# Minibinder mutants against a DnaJ C-terminal domain

The target is a bacterial chaperone DnaJ C-terminal domain-containing protein.

Target sequence: MRIPPGASEGSKVRVKGKGSVSPFGGPAGDLLLQLHVEPHPYFRMEGDDLHVDLPITVTEAYRGAKVRVPTPDGSVTMTVPAGSQSGKSARLRGKGIARRGRLPGDLYVHFQVQVPTSQDKAVEQAMETLLAFEQDVRSDLHF

Starting minibinder: SMQTINIFIYDKLVEARYPDGEVELMPLSELPRFFRSFGVDMEILRSTRYMLEYRLADGSVRIVEAEPQ

Computed backbone of the complex, before any changes:
């Protein structure tokens, strides 16, 4: 049996009279459990630990910044150290998955430096200024 | 009347969003226990990052698919 794209007959589970999450106290209404499959998660699991890729700007990476990071319990503020590079990570202790009877896992935040994409003349001039200071970043590679 | 809990499956991680805005995170392996807390017995038969196949107590098998990329 072929289900058309965008249709999901199996995504809904109706529970009669289980509206126990209702705040109003009257007769329990129905509860709908609506399932969604999302192929591009930003948290990746490793046991009870979580991993997230965090985009940061060139200026945040260069001079450091305080940035907001998603966690299972909501967003928190963390420090991006000055001089951070793509691939560097920070560990947020206890911000992974919490299970009863076990210590919580950790959240690992992996920095991903993003270069500007604006075509503004001011951005182009800033890039030209930086050019005079760049180092050879591939000198350790052997092809 | 009807309240909805939206349950987002991100590969092996599940996010349940309650009508009051509260969010609960759990591993996919805990989803059957989550359903049972509402009186629903379910069994995960197969999962990939693009689909979940599960069985309900009445023996019916259901499939939830991600939208095409």
């Amino acid at each position: 049996m072929r289900i058309p794209p965008g249709a999901s007959e199996g995504s809904k589970v109706r529970v009669k009279g289980k509206g126990s999450v209702s705040p109003f106290g009257g007769p329990a209404g129905d509860l709908l459990l609506q399932l969604h499959v999302e192929p591009h998660p930003y948290f990746r699991m490793e046991g009870d630990d979580l991993h997230v890729d965090l985009p940061i700007t060139v200026t945040e990476a260069y001079r450091g910044a305080k940035v907001r990071v998603p966690t299972p319990d909501g967003s928190v503020t963390m420090t991006v150290p000055a001089g951070s590079q793509s691939g560097k990570s920070a560990r947020l202790r206890g911000k992974g998955i919490a299970r009863r009877g076990r210590l919580p896992g950790d959240l690992y935040v992996h920095f991903q430096v993003q270069v500007p994409t604006s075509q503004d003349k001011a951005v182009e001039q800033a890039m030209e200024t930086l050019l005079a200071f760049e180092q050879d970043v591939r000198s350790d590679l052997h092809f | 009347s009807m309240q909805t809990i939206n349950i987002f499956i991100y590969d092996k991680l599940v996010e349940a969003r309650y009508p009051d805005g509260e969010v609960e995170l759990m591993p996919l392996s805990e989803l059957p226990r989550f359903f049972r807390s509402f009186g629903v017995d379910m069994e995960i038969l197969r999962s990939t990052r693009y689909m979940l196949e599960y069985r309900l107590a009445d023996g019916s098998v259901r499939i939830v698919e991600a939208e095409p990329q």

All structures and effects on binding described here are computed predictions, not measurements.

## D11G + L25I + R49Q

In the starting design, which is the first baseline, binder L25 rests against target P72. Binder D11 and R49 only graze the target, around E38. The mutant ranks level with the baseline. I25 adds contact with target I97 and A98, including a backbone hydrogen bond to A98, and Q49 meets target P41, without net benefit.

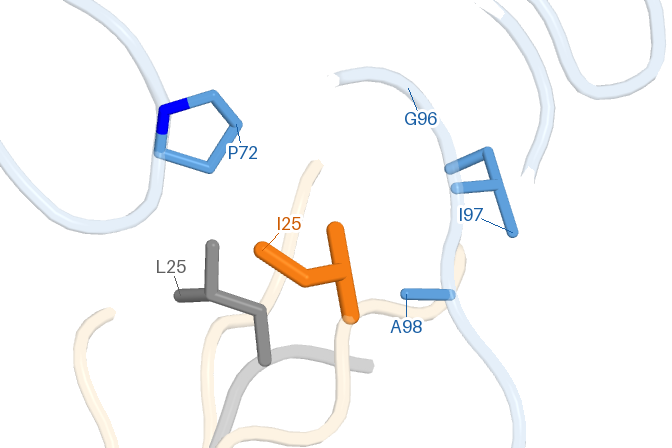
L25I beside target P72, G96, I97 and A98, with the old side chain gray, the new one orange and the target blue. Here and below, any dashes link polar atoms that lie close in one sampled model; the description keeps to bonds found in a majority of the models.

## L25I

Alone, this mutation moves the branch point of the side chain that touches target P72. The rank is unchanged. I25 again reaches target I97 and bonds to the A98 backbone, and binder E22 pairs with target R100. Binder K12 loses target M45, which may offset these gains.

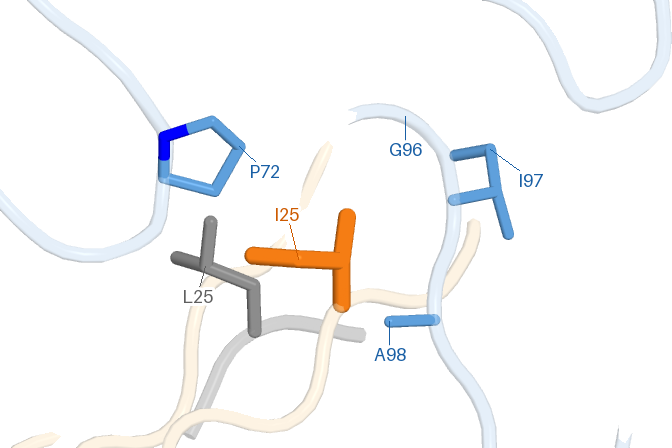
L25I with target P72, G96, I97 and A98.

## S1G

The binder's first residue, S1, brushes target G29 and D30. Removing its side chain leaves the rank where it was. G1 hydrogen bonds to target S20, but bonds at a mobile chain end probably contribute little.

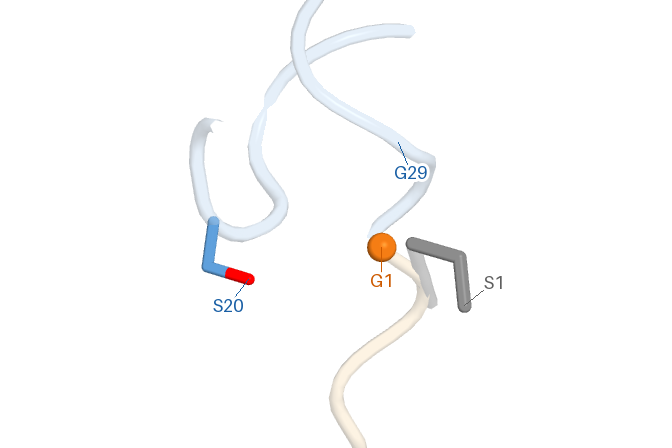
S1G near target S20 and G29, with the old binder laid onto the new pose.

## S1G + F8W + L25I

Binder F8 lies against target H36 and E38, while S1 sits near target D30 and L25 touches target P72. The combination ranks neither higher nor lower. G1 and I25 repeat their new backbone bonds, and W8 keeps target H36 but loses E38. The added bonds alone seem insufficient.

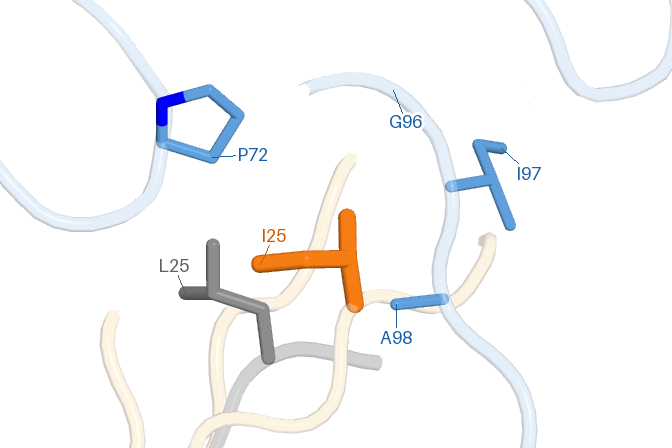
L25I in the combined mutant, with target P72, I97 and A98.

## F8W

This mutation enlarges the binder's aromatic ring over target H36 and E38, with no other change. The mutant ties with the baseline. W8 contacts only H36, suggesting that the site has room for an indole but makes little use of it here.

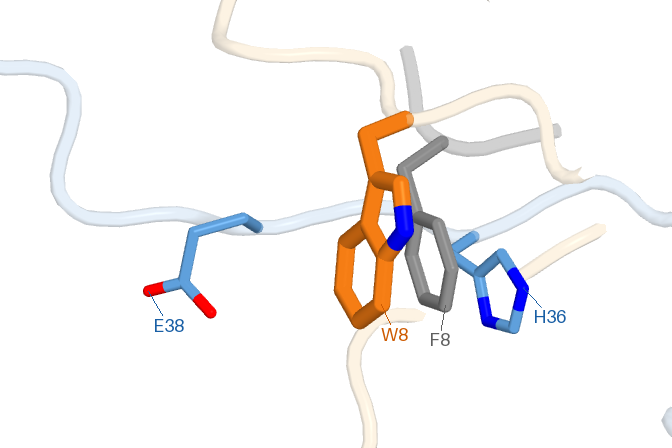
F8W beside target H36 and E38.

## L25E + R62T + E65L

Binder L25 contacts target P72, R62 touches target G10 and bonds to the backbone of target K12, and E65 skims target V37. This mutant ranks lower. The binder shifts its pose, and its L13 leaves target F43. E25 has no stable contact, T62 retains only G10, and L65 meets target M45. A carboxylate plausibly suits the nonpolar P72 site poorly, although the three effects cannot be separated.

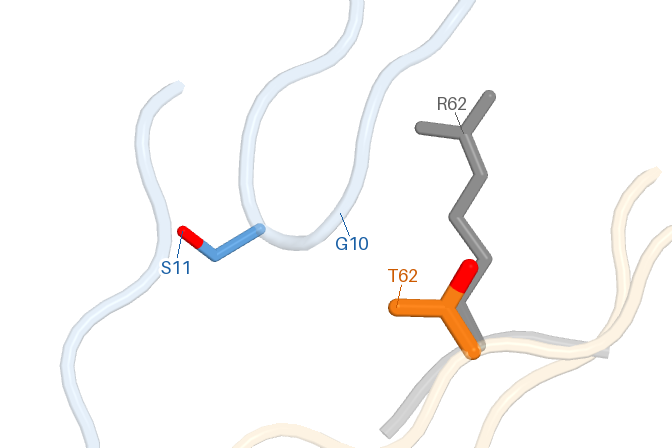
R62T near target G10 and S11, with the old binder laid onto the new pose.

## Y50T + P68G + Q69L

Binder Y50 leans on target P39, Q69 hydrogen bonds to target H40, and P68 has no lasting partner. The rank holds steady. T50 only grazes target V37, and G68 and L69 make no stable contact, so the lost interactions appear peripheral.

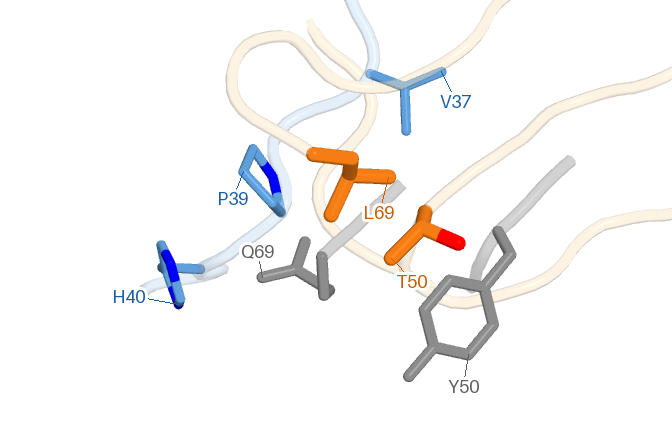
Y50T and Q69L with target V37, P39 and H40.

## R49Q

Binder R49 lightly touches target V37 through H40. Removing its charge has no appreciable effect on rank. Q49 grazes only V37, and binder Y10 takes over target P39 from binder Y50 and A66. This edge seems to accept alternative arrangements.

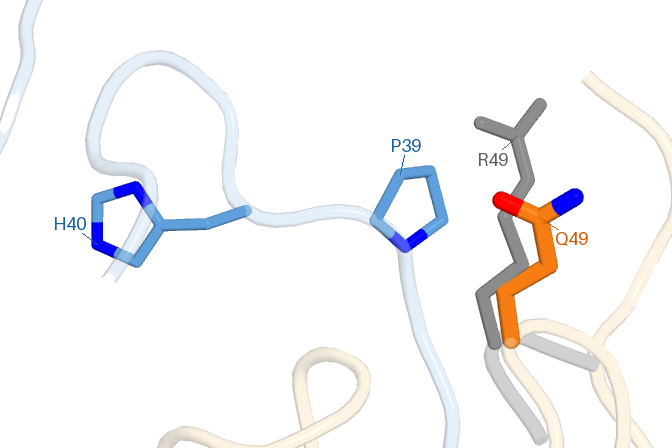
R49Q near target P39 and H40.

## S1G + F8W + E15K

Binder E15, in the second strand, has no consistent target contact. S1 is near target G29 and D30, and F8 covers target H36 and E38. The mutant ranks higher and becomes the baseline, carrying all three mutations forward.

K15 hydrogen bonds to the backbone of target P72, G1 bonds to target S20, and W8 touches both H36 and E38. Lysine plausibly suits the neighborhood of acidic target D73 better than glutamate does. S1G and F8W were neutral earlier, but E15K is not tested alone, so the gain belongs to the combination.

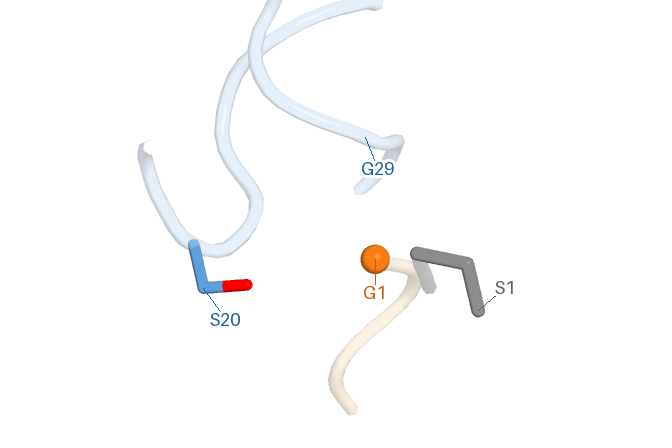
S1G in the combined mutant near target S20 and G29, with the old binder laid onto the new pose.

## Q3E

Binder Q3 touches target G19 and S20, and its backbone pairs with target D30 and L32. Glutamate ranks the same. It loses G19 but preserves the strand pairing, which probably matters more than the side chain.

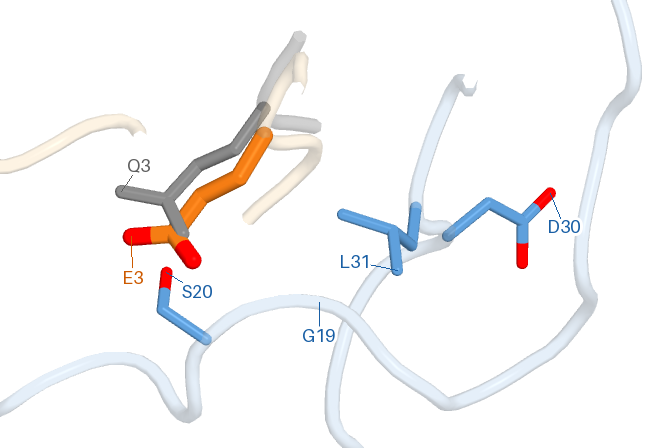
Q3E with target G19, S20, D30 and L31.

## P27T + R62Y + E65S

In the current baseline, binder P27 contacts target M45 and R99. Binder R62 bonds to target S8 and touches G10, while E65 forms a salt bridge with target R2. The result is a lower rank. T27 scarcely reaches M45, Y62 keeps only G10, S65 lacks the salt bridge, and binder L13 loses target L50. Weaker nonpolar packing and lost polar bonds could both contribute.

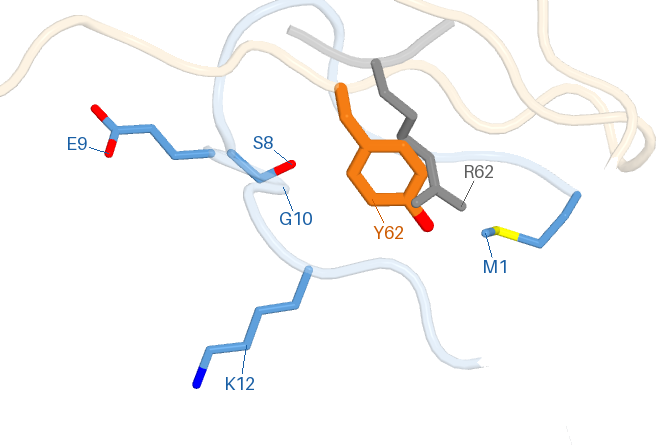
R62Y with target M1, S8, E9, G10 and K12.

## I9P

Binder I9 forms backbone hydrogen bonds with target H36 and E38, and proline has no amide hydrogen to donate. The mutant ranks on a par with the baseline. P9 loses both bonds, while binder W8 gains a hydrogen bond to target E38 and binder Y10 meets target H40. These may compensate at the end of the paired strand.

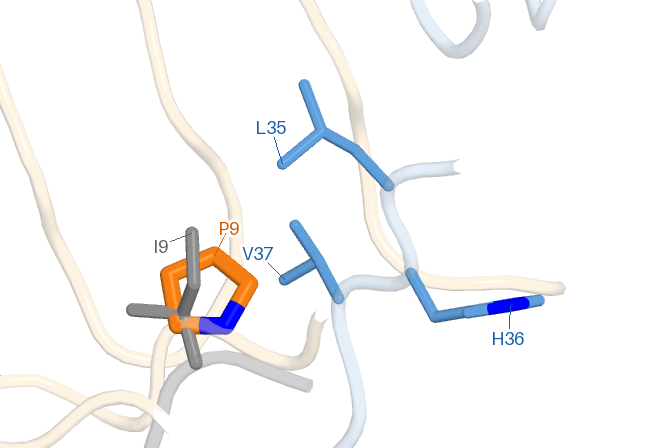
I9P beside target L35, H36 and V37.

## K12D

Binder K12, in the loop after the first strand, makes only glancing contact with target M45. With aspartate the design ranks higher, and K12D joins the baseline.

D12 settles against M45, and binder R17 gains a salt bridge with target D73. Aspartate is no obvious partner for methionine, so the benefit may be indirect. It often favors tight turns and could help position the neighboring strand.

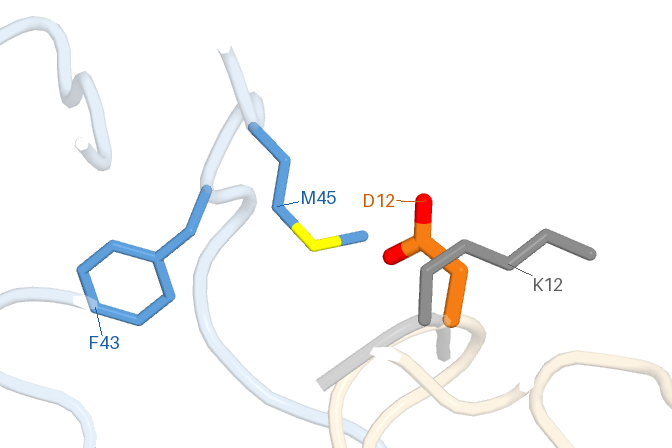
K12D with target F43 and M45.

## I7L + Y18M + R62E

Binder I7 contacts target L33 and L35 from the middle of the paired strand. Binder Y18 lies along target R100, and R62 engages target S8 and G10. This mutant ranks far lower.

L7 keeps its backbone bonds but loses L33, M18 has no stable contact, and E62 bonds to the G10 backbone in place of S8. The salt bridges from binder E22 to target R100 and binder R17 to target D73 also disappear. Poorer central packing and a loosened hold on R100 are plausible causes, though neither is isolated.

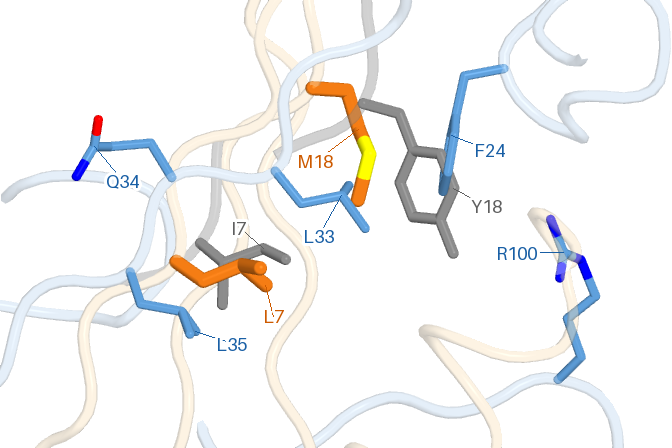
I7L and Y18M with target L33, Q34, L35 and R100.

## M2K + V61T + A66F

Binder M2 touches target D30, and A66 touches target V37 and P39. Binder V61 contacts target A7 and pairs with the S8 backbone. No change in rank follows. K2 sits near the like charge of target R14, T61 loses its contacts, and F66 keeps the partners of alanine. These sites appear tolerant, unless opposing effects cancel.

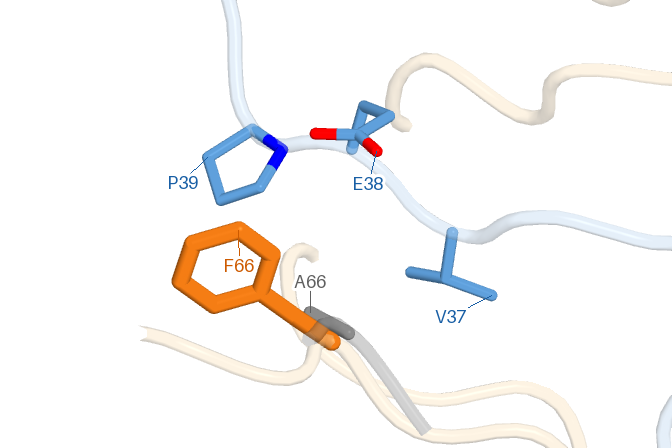
A66F beside target V37, E38 and P39.

## F35L + R62S + A66G

Binder F35, on the helix, covers target V13, L33 and L35. R62 engages target S8 and G10, and A66 meets target V37 and P39. The smaller residues rank about equal to the baseline. All three retain only faint contact, so the contacts do not explain the outcome. It does suggest that losing R62 is not enough to account for the earlier declines.

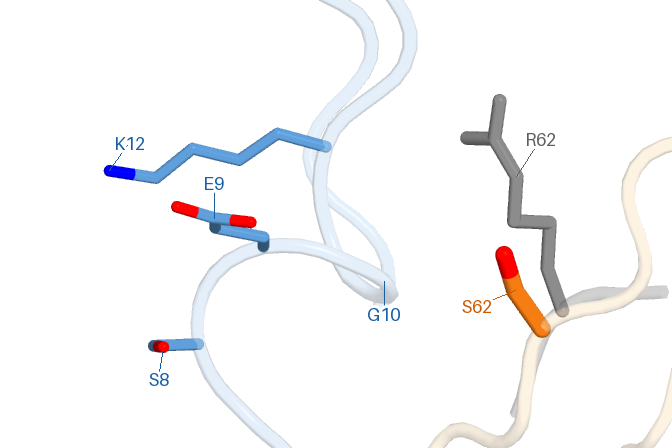
R62S with target S8, E9, G10 and K12.

## M2A + P27N + E30Y

Binder M2 rests on target D30, P27 contacts target M45 and I97, and E30 forms a salt bridge with target R99. The rank falls far below the baseline.

A2 only skims D30, N27 keeps M45 but loses I97, and Y30 finds no stable partner. Binder E24 also loses target R99, and binder R17 loses target D73. Since position 2 tolerated lysine, disruption around I97 and R99 is the likelier cause, but no single mutation can be blamed.

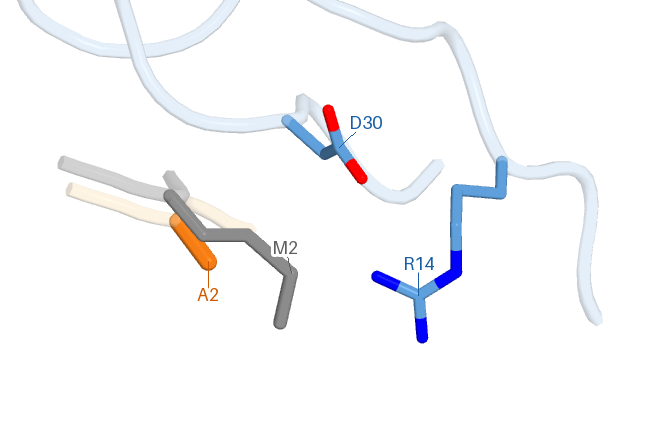
M2A near target R14 and D30.

## L13F

Binder L13 sits among target F43, M45, L50 and P72. Phenylalanine leaves the ranking unmoved. It keeps F43 and L50 but loses the other two, suggesting that this nonpolar site accepts extra bulk without rewarding it.

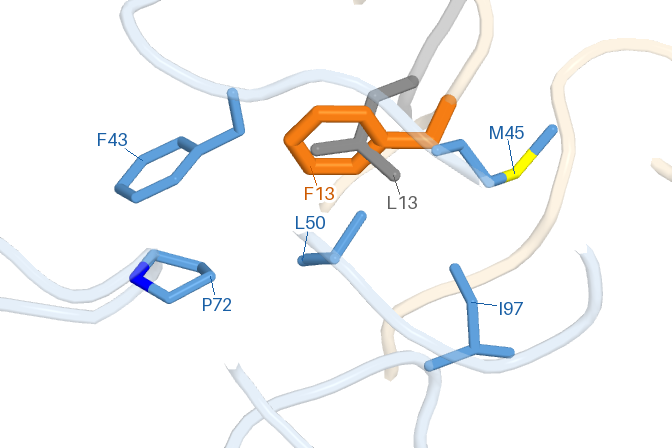
L13F with target F43, M45, L50, P72 and I97.

## L25I

In this baseline, binder L25 already touches target P72 and I97 and bonds to the A98 backbone. Isoleucine ranks higher and is retained.

I25 preserves these interactions and also nestles against A98. Elsewhere, binder W8 gains a hydrogen bond to target E38, and binder K15 loses its bond to target P72. Beta branching may suit this strand, but L25I was neutral in the starting design, so its benefit apparently depends on the mutations accumulated since.

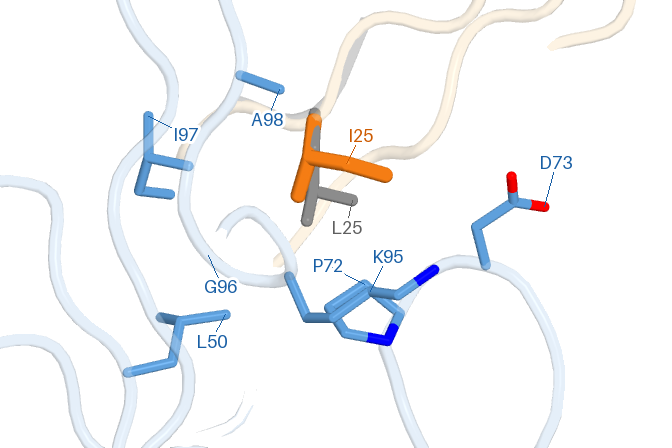
L25I with target L50, P72, D73, G96, I97 and A98.

## Final design

The best design carries S1G + F8W + K12D + E15K + L25I. It ranks far higher than the starting design, and its interface is predicted with confidence.

Final sequence: GMQTINIWIYDDLVKARYPDGEVEIMPLSELPRFFRSFGVDMEILRSTRYMLEYRLADGSVRIVEAEPQ

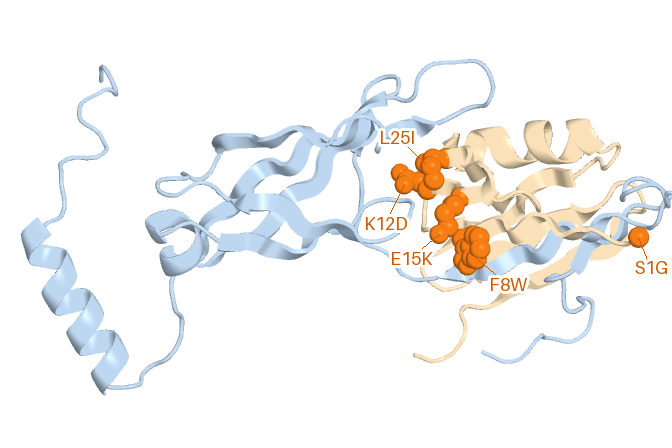
The final complex, with the target pale blue, the binder pale orange and side chains that differ from the start as orange spheres.

## What the predictions favor

The predictions favor a binder strand, residues 3 to 9, paired through its backbone with target D30 to E38. Binder I5 and I7 supply branched nonpolar side chains for target L31, L33 and L35, and an aromatic residue at position 8 covers target H36 and E38.

A second patch favors nonpolar binder residues: leucine or phenylalanine at 13 for target F43 and L50, isoleucine at 25 for target P72, I97 and A98, and proline at 27 for target M45 and I97. Aspartate is preferred over lysine at binder position 12. Complementary charges border this patch in the final model, with binder K15 paired to target D73, E22 to target R100, and E24 and E30 to target R99. Binder Y18 also lies against R100.

Polar replacements at binder positions 25 and 27, and combinations that give up I7, Y18 or E30, are best avoided, although this evidence comes only from mutants with several changes. Binder positions 49, 50, 66, 68 and 69 tolerate substitution with little change in predicted binding.